# A nanobody against a plant ACB domain: interface review

A tyrosine stands out on the helical face of this target, an ACB domain-containing protein from land plants (Embryophyta). It offers the starting nanobody both a ring to lean on and a hydrogen bond, in a site that also has an acidic stretch and several basic side chains.

Target sequence: MGLQEDFEDHAEKAKTLPENTSNESKLILYGLYKQATVGDVNTSRPGIFNQRDRAKWDAWKAVEGKSKEEAMSDYITKVKQLQEEAAAAGAS

Starting nanobody: QVQLQESGGGLEQPGGSLRLSCATSGVFPFIHSMGWYRQAPGKQRELVATFEHVIFEDYADFVEGRFTISRDNAKNTVYLQMNGLRPEDTAVYYCHAVTSARGSSRGYDYWGQGTQVTVSS

Backbone model:
Amino acid sequence: MGLQEDFEDHAEKAKTLPENTSNESKLILYGLYKQATVGDVNTSRPGIFNQRDRAKWDAWKAVEGKSKEEAMSDYITKVKQLQEEAAAAGAS
Amino acid sequence: QVQLQESGGGLEQPGGSLRLSCATSGVFPFIHSMGWYRQAPGKQRELVATFEHVIFEDYADFVEGRFTISRDNAKNTVYLQMNGLRPEDTAVYYCHAVTSARGSSRGYDYWGQGTQVTVSS
Repeated sequence: MGLQEDFEDHAEKAKTLPENTSNESKLILYGLYKQATVGDVNTSRPGIFNQRDRAKWDAWKAVEGKSKEEAMSDYITKVKQLQEEAAAAGAS
Repeated sequence: QVQLQESGGGLEQPGGSLRLSCATSGVFPFIHSMGWYRQAPGKQRELVATFEHVIFEDYADFVEGRFTISRDNAKNTVYLQMNGLRPEDTAVYYCHAVTSARGSSRGYDYWGQGTQVTVSS
């Protein structure tokens, strides 16, 4: 299974993360997802009245410079980490 | 190829509620986003709400907290709960998806046929 396909599998797995997954973690996944699928941020930062859009853009900007392959690998690692945390919380 | 099927439209009174559904069928490529657009007669199609993959809902300003987008991952279905309906919400509501083939980064847009929402005064 190639890296692209492994990335896609973990993006599907991310849909099953608990609703109480932190917004910080969701933003990390979003930024890595955009870097993996688009590459470096290519839009201007949204205006101050669009705070949700600004947070998403900032998360994407934060991973600028990572190759698409690095972003895919980091995304996969983050999903696995969140899945393990969710499983540990449910087991306790 | 993805096929999108909307349902749940209809006639409602001001202040009423409707729940729209958009189901996917056919070959299931990787889905990057799904959401809803609307088009009133004589107007341009405009975004209502979108789910960007797994993480965030975005809403148009005119929604003003009245609509909620949600999903059922087991059924590959996205919903739009419409509360506090107003006559200006009268439009055809279209489901929209951005997809790619498995292992491809090239995205494609798909549209449903639309479902009519009518809010009488």

All structures here are predicted, and every effect on binding is computed from them rather than measured. Numbering is sequential along each chain and follows no antibody scheme.

At the outset, the binder's CDR1 hydrogen-bonds through His32 to that tyrosine, target Tyr33. CDR2 covers target Tyr30 and the nearby basic residues, while CDR3 meets the acidic Glu5, Glu8 and Asp9. Each round is compared with the parent sequence, the best design up to that point.

## The CDR2 face and the CDR3 backbone

Round 1 introduces Phe56→Leu, and the binder is predicted to bind about as before. Leucine keeps the ring's contacts with target Leu27 and Tyr30 and trades Lys26 for Lys56. Salt bridges from binder Glu52 to target Lys34 and from binder Glu57 to target Arg52 drop out, while binder Arg102 gains packing against target Glu8. The parent sequence stays unchanged.

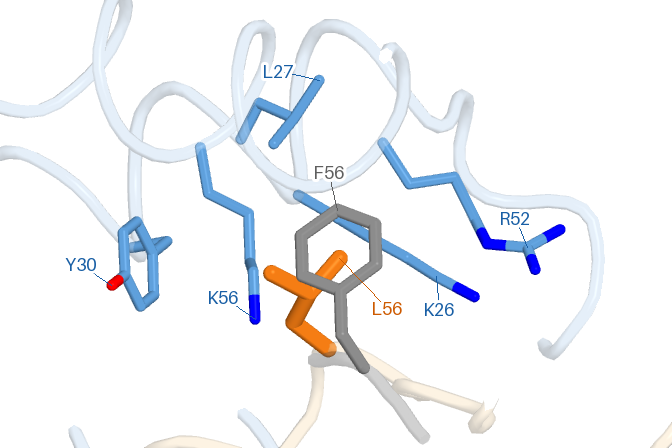
Phe56→Leu near target Lys26, Leu27, Tyr30 and Lys56, with the old side chain gray, the new one orange and target residues blue. Each close-up shows one of several predicted models, with close polar atoms joined by dashes; the text counts only contacts that most of the models share.

Owing to Gly103→Asp in round 2, the modelled complex weakens. The glycine backbone hydrogen-bonds to target Glu8, whereas the variant cannot be placed reliably. A carboxylate beside that glutamate would plausibly be repelled, and glycine stays.

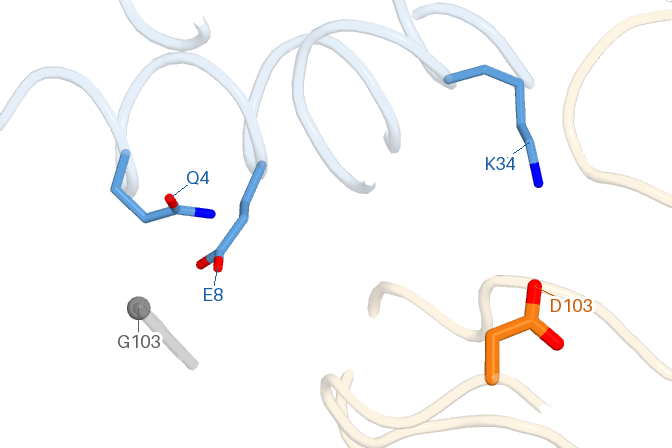
Gly103→Asp laid onto the parent's pose, with target Gln4, Glu8 and Lys34.

In round 3, the Val54→Gly + Glu57→Ile substitutions enhance predicted affinity. Valine rests against target Lys15, which glycine only grazes. Isoleucine gives up the glutamate's salt bridge and backbone hydrogen bond to target Arg52 and finds no lasting partner. Around them, binder Asp58 picks up Arg52, His53 reaches target Tyr30 and Ile55 reaches target Ala14, though Glu52 loses target Lys34. The loop seems to resettle, but neither substitution can be credited alone. Both are carried forward.

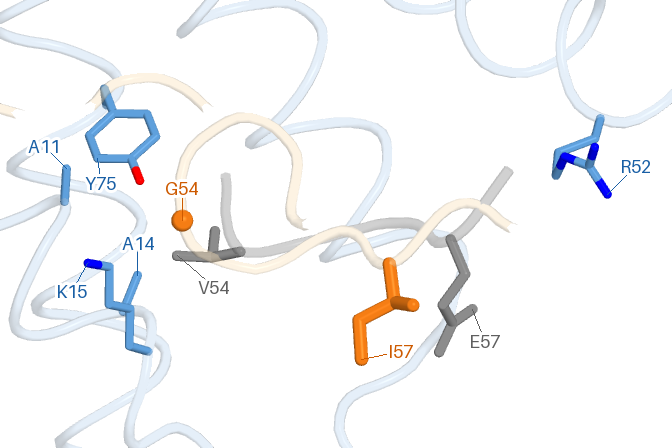
Val54→Gly + Glu57→Ile, with target Ala14, Lys15 and Arg52.

Round 4 examines His53→Ala, and predicted binding is enhanced by it. Histidine lies against target Tyr30, Tyr33 and Lys34. Alanine keeps the tyrosines with just a methyl group, although binder Ile55 loses target Leu29. A small residue probably fits more comfortably against these rings, and Ala53 joins the parent sequence.

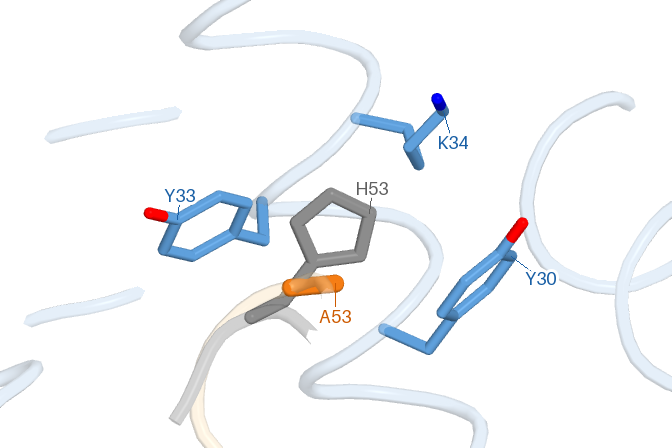
His53→Ala beside target Tyr30, Tyr33 and Lys34.

## Around target Tyr33 and Tyr30

For the His32→Phe variant of round 5, computed affinity declines sharply. Phenylalanine cannot reproduce the histidine's hydrogen bond to target Tyr33, and no dependable binding arrangement emerges. The ring's polarity appears to matter, and histidine is retained.

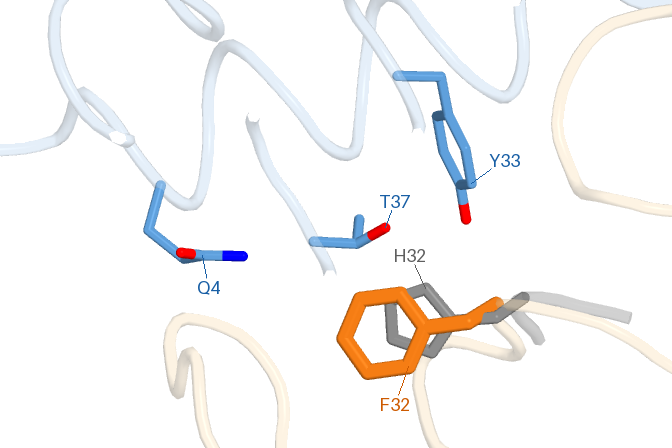
His32→Phe, with target Gln4, Tyr33 and Thr37.

Round 6 brings Phe56→Arg, and the binder is now expected to bind far less readily. In the parent sequence, the ring lies among target Lys26, Leu27, Tyr30, Arg52 and Lys56. The arginine variant has no trustworthy placement, probably because it brings positive charge into an already basic patch. It is dropped.

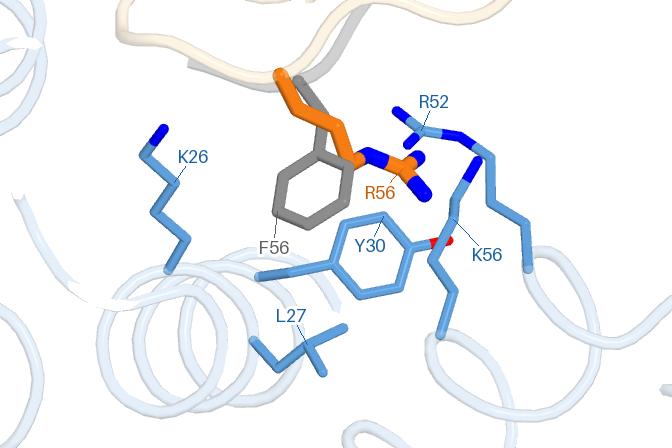
Phe56→Arg laid onto the parent's pose, among target Lys26, Leu27, Tyr30, Arg52 and Lys56.

Owing to Phe56→Leu in round 7, the predicted complex strengthens. Leucine touches only Tyr30 and Lys56 of that target patch, so a broader footprint is not necessarily a better one. The same substitution is neutral in round 1, which suggests that the changes at binder positions 53, 54 and 57 have made a compact hydrophobic residue more suitable. Leu56 is carried forward.

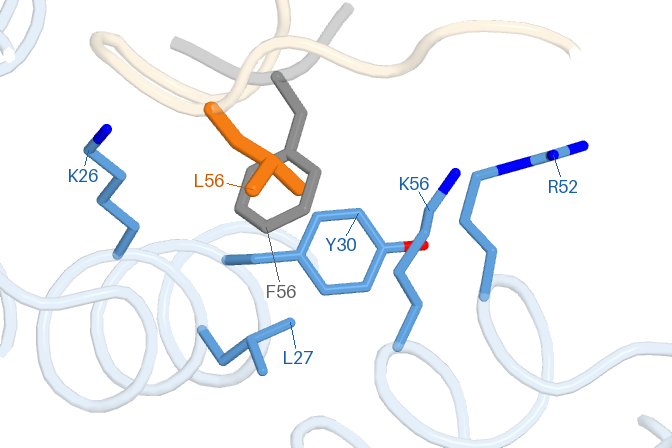
Phe56→Leu among target Lys26, Leu27, Tyr30, Arg52 and Lys56.

## The margins of CDR1 and CDR3

In round 8, the Phe28→Gly substitution greatly reduces predicted affinity. Neither residue holds a contact with the target, so the effect looks indirect. Binder Phe30 gains target Phe7 and Tyr33, while binder Asn73 leaves target Lys15 and Arg102 loses its hydrogen bond to target Glu5. Phe28 may brace CDR1 in a way that flexible glycine cannot, and it stays.

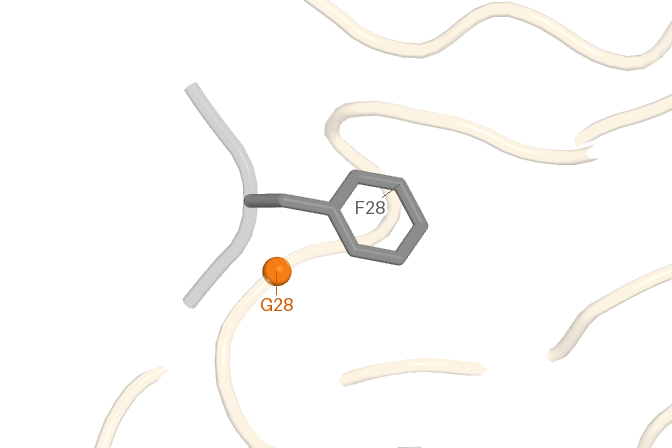
Phe28→Gly, with no target residue near enough to draw.

Round 9 examines Val98→Ile + Ser104→Arg, and modelled binding is essentially unaffected. Position 98 stays off the target, and arginine, like serine, only brushes target Gln4 and Glu8. Neither substitution is kept.

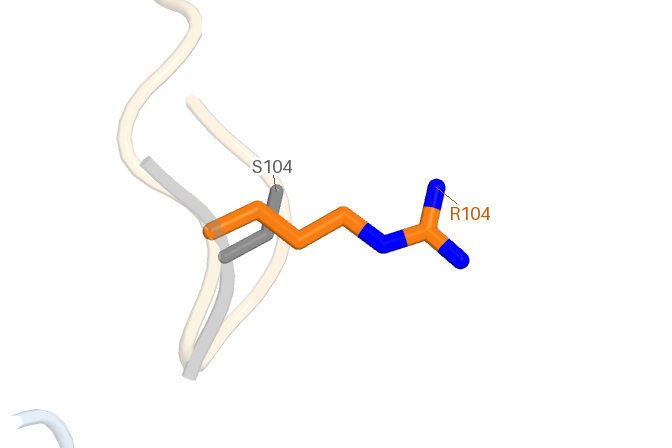
Ser104→Arg, with no target residue near enough to draw.

For the Ser105→Thr variant of round 10, predicted affinity holds steady. Serine has no regular partner and threonine merely skims target Gln4, apparently too lightly to matter. The parent sequence stands.

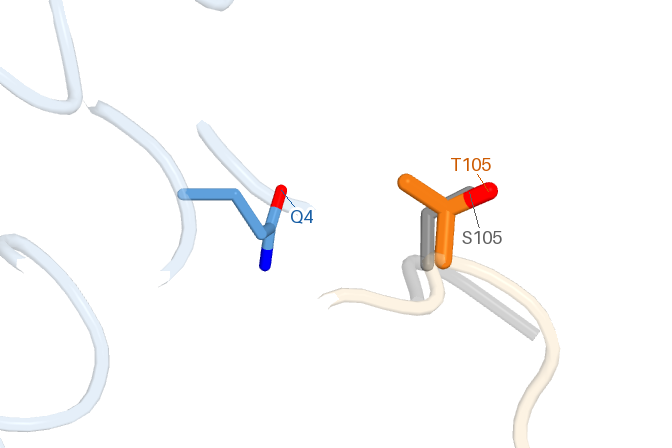
Ser105→Thr beside target Gln4.

## The basic patch and the acidic helix

Round 11 introduces Glu52→Asp, and the binder is predicted to bind far less readily. Aspartate preserves the salt bridge to target Lys56 but, being a methylene shorter, no longer lies against Tyr30. Other contacts of the current parent also go: binder Ala53's backbone hydrogen bond to target Tyr75, Ile55's packing with target Leu17, and Arg71's hydrogen bond to the target Lys15 backbone. New packing by binder Phe30 and Ile55 does not compensate. The shorter acid may pull the loop out of position, and glutamate stays.

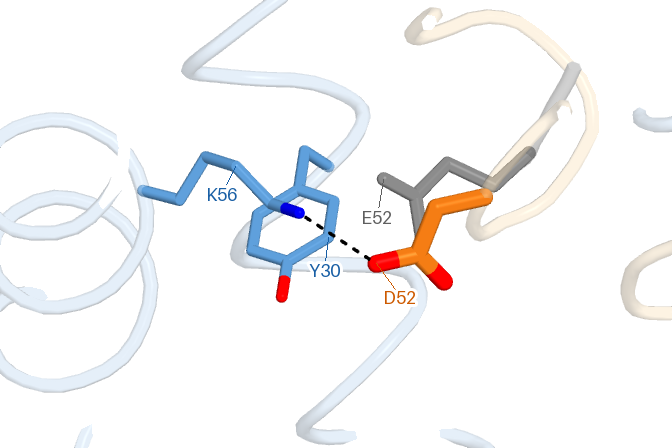
Glu52→Asp, with target Tyr30 and Lys56.

Owing to Phe30→Gln in round 12, the computed complex weakens greatly. Phenylalanine covers target Glu8 and Ala11. Glutamine keeps Glu8 and adds a hydrogen bond to target Tyr33, but lets go of Ala11. The polar bond seems a poor exchange for nonpolar cover, and it is not adopted.

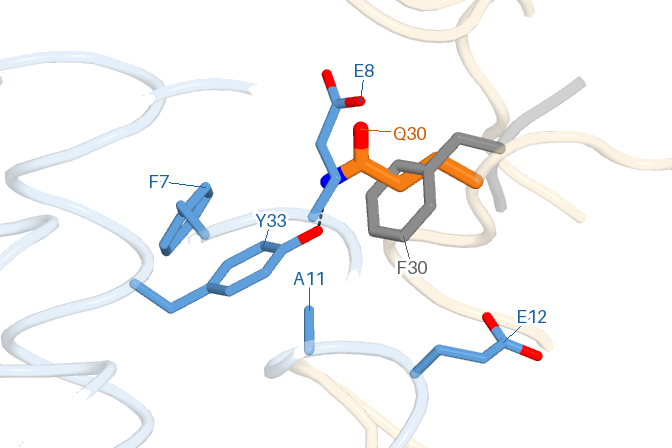
Phe30→Gln, with target Glu8, Ala11 and Tyr33.

In round 13, the Gly103→His substitution reduces predicted affinity. The backbone hydrogen bond to target Glu8 gives way to packing and a hydrogen bond with Glu5, and binder Arg102 loses its own hold on Glu5. Since aspartate also fares worse here, this turn probably suits a residue without a side chain. Glycine remains.

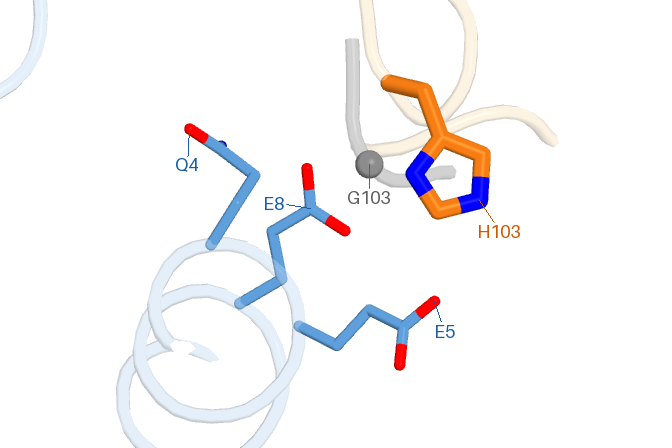
Gly103→His near target Gln4, Glu5 and Glu8.

## Along CDR2

Round 14 examines Ile55→Glu + Asp58→Trp, and predicted binding is severely diminished. In the parent sequence, Ile55 nestles against target Leu17 and Lys26, and Asp58 pairs with target Arg52 and Lys56 despite lying near the like-charged Asp53. The variant cannot be positioned with confidence. Charging a hydrophobic contact or replacing the acid with a bulky ring could each be responsible, and both are discarded.

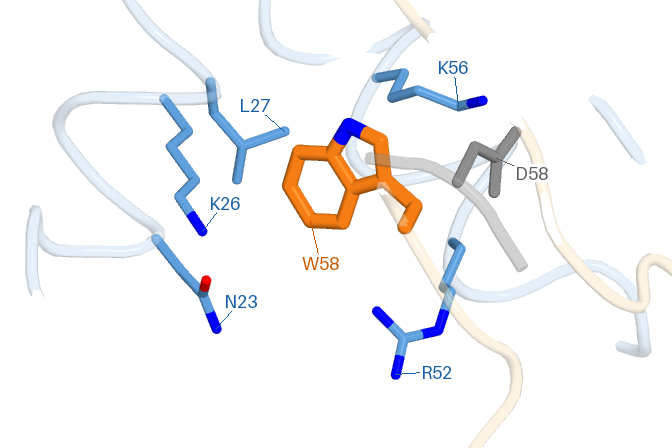
Asp58→Trp, with target Asn23, Lys26, Leu27, Arg52 and Lys56.

For the Glu52→Asp + Ser104→Arg variant of round 15, computed affinity declines. Aspartate again holds target Lys56 and loses Tyr30, and the binder's links to target Tyr75, Leu17 and the Lys15 backbone again disappear. Binder Arg104 remains peripheral. The resemblance to round 11 points to the shortened acid, and neither substitution is kept.

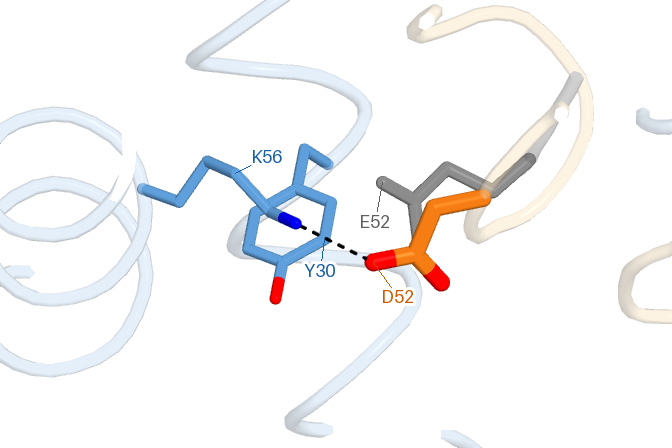
Glu52→Asp beside target Tyr30 and Lys56.

Round 16 brings Ala53→Leu, and the binder is expected to bind much less readily. Leucine still meets target Tyr30 and Tyr33, but the backbone hydrogen bond to Tyr75 is gone. Binder Glu52 comes off target Tyr30, Asn73 leaves target Lys15, and Ile55 shifts from target Leu17 to Ala14 and Leu29. Bulk probably displaces the loop, which fits alanine's earlier advantage over histidine. Alanine stays.

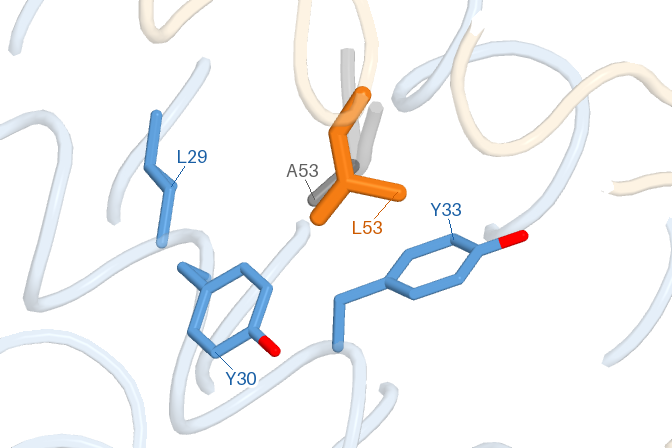
Ala53→Leu, with target Leu29, Tyr30 and Tyr33.

## Charged contacts and their neighbouring loops

Owing to Arg102→Tyr in round 17, the modelled complex weakens. Arginine forms salt bridges with target Glu8 and Asp9, lies along Glu5 and hydrogen-bonds to its backbone. Tyrosine only rests against Glu8. The lost charge pairing is the likely cost, and arginine is retained.

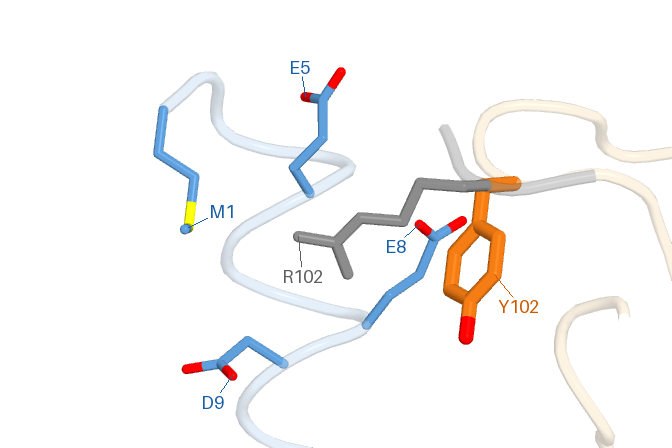
Arg102→Tyr, with target Met1, Glu5, Glu8 and Asp9.

In round 18, the Pro29→Ile + Glu52→Asp substitutions reduce predicted affinity. Position 29 has no persistent target contact in either form. Aspartate once more keeps target Lys56 without Tyr30, binder Ala53 loses its bond to target Tyr75, and Ile55 moves from target Leu17 to Ala14 and Lys15. The contacts do not explain why this pair and that of round 15 cost less than Glu52→Asp alone. The parent sequence stands.

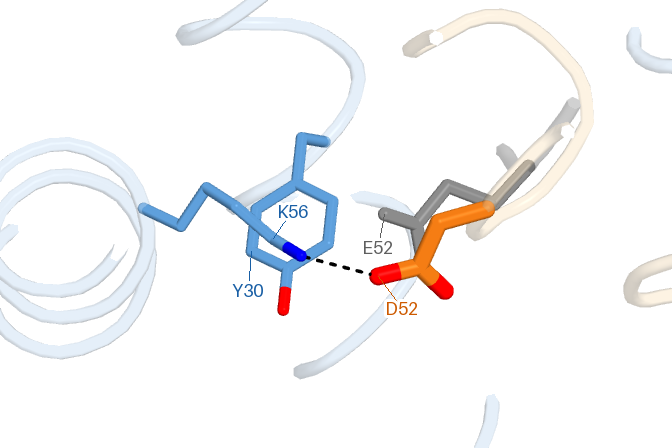
Glu52→Asp, shown with target Tyr30 and Lys56.

Round 19 examines Ala101→Arg + Ser104→Arg, and predicted binding is about the same. Before and after, position 101 only skims target Glu8, and position 104 skims Gln4 and Glu8. No new salt bridge forms, so positive charge merely near the acidic helix appears to add little. Neither substitution is adopted.

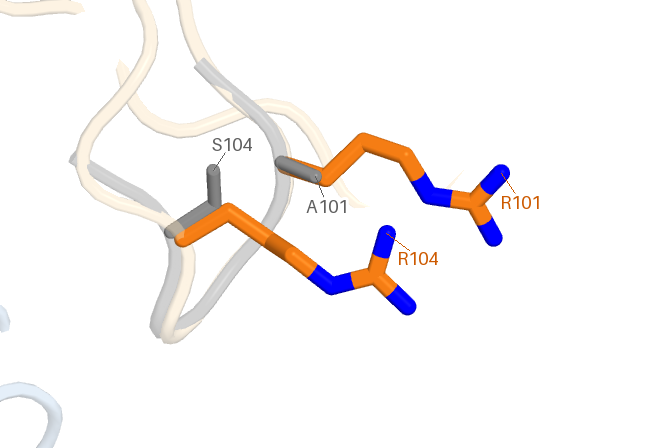
Ala101→Arg + Ser104→Arg, with no target residue near enough to draw.

## The whole interface

The best design is that of round 7, carrying His53→Ala + Val54→Gly + Phe56→Leu + Glu57→Ile. It is predicted to bind far better than the starting nanobody, and its interface is modelled with moderate confidence.

Final sequence: QVQLQESGGGLEQPGGSLRLSCATSGVFPFIHSMGWYRQAPGKQRELVATFEAGILIDYADFVEGRFTISRDNAKNTVYLQMNGLRPEDTAVYYCHAVTSARGSSRGYDYWGQGTQVTVSS

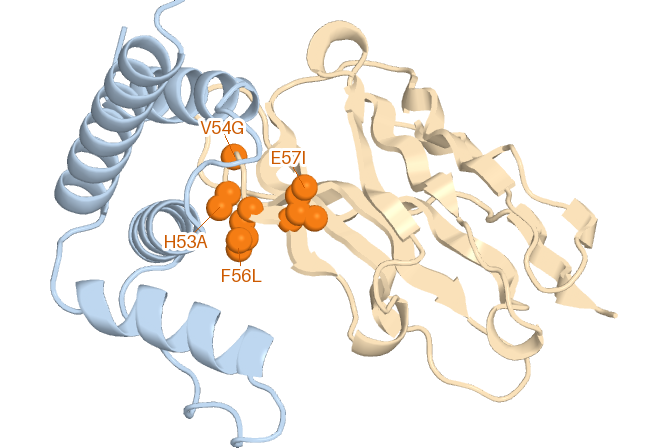
The final complex, with the target pale blue, the binder pale orange and the side chains that differ from the start as orange spheres.

The predictions favor a CDR2 that fits closely against target Tyr30 and Tyr33. This means a small residue at binder position 53 and hydrophobic ones at 55 and 56, with leucine preferred at 56 in the remodelled loop. Gly54 and Ile57 are supported only as a pair. The target's Arg52 and Lys56 are met by acids: a full-length glutamate at binder position 52 and an aspartate at 58, although 55 and 58 are tested only together.

Elsewhere, the models favor His32 for its hydrogen bond to target Tyr33, Phe30 over target Ala11, and Arg102 followed by Gly103 against the acidic helix. Binder Phe28 is worth keeping despite its lack of direct contact. Framework Arg71 and Asn73 touch target Lys15 but remain untested.

The predictions argue against bulk at binder position 53, a side chain at 103, positive charge at 56 and a shorter acid at 52. Extra arginines on the rim of CDR3 bring no computed gain, so charge seems to help only where it can reach a partner.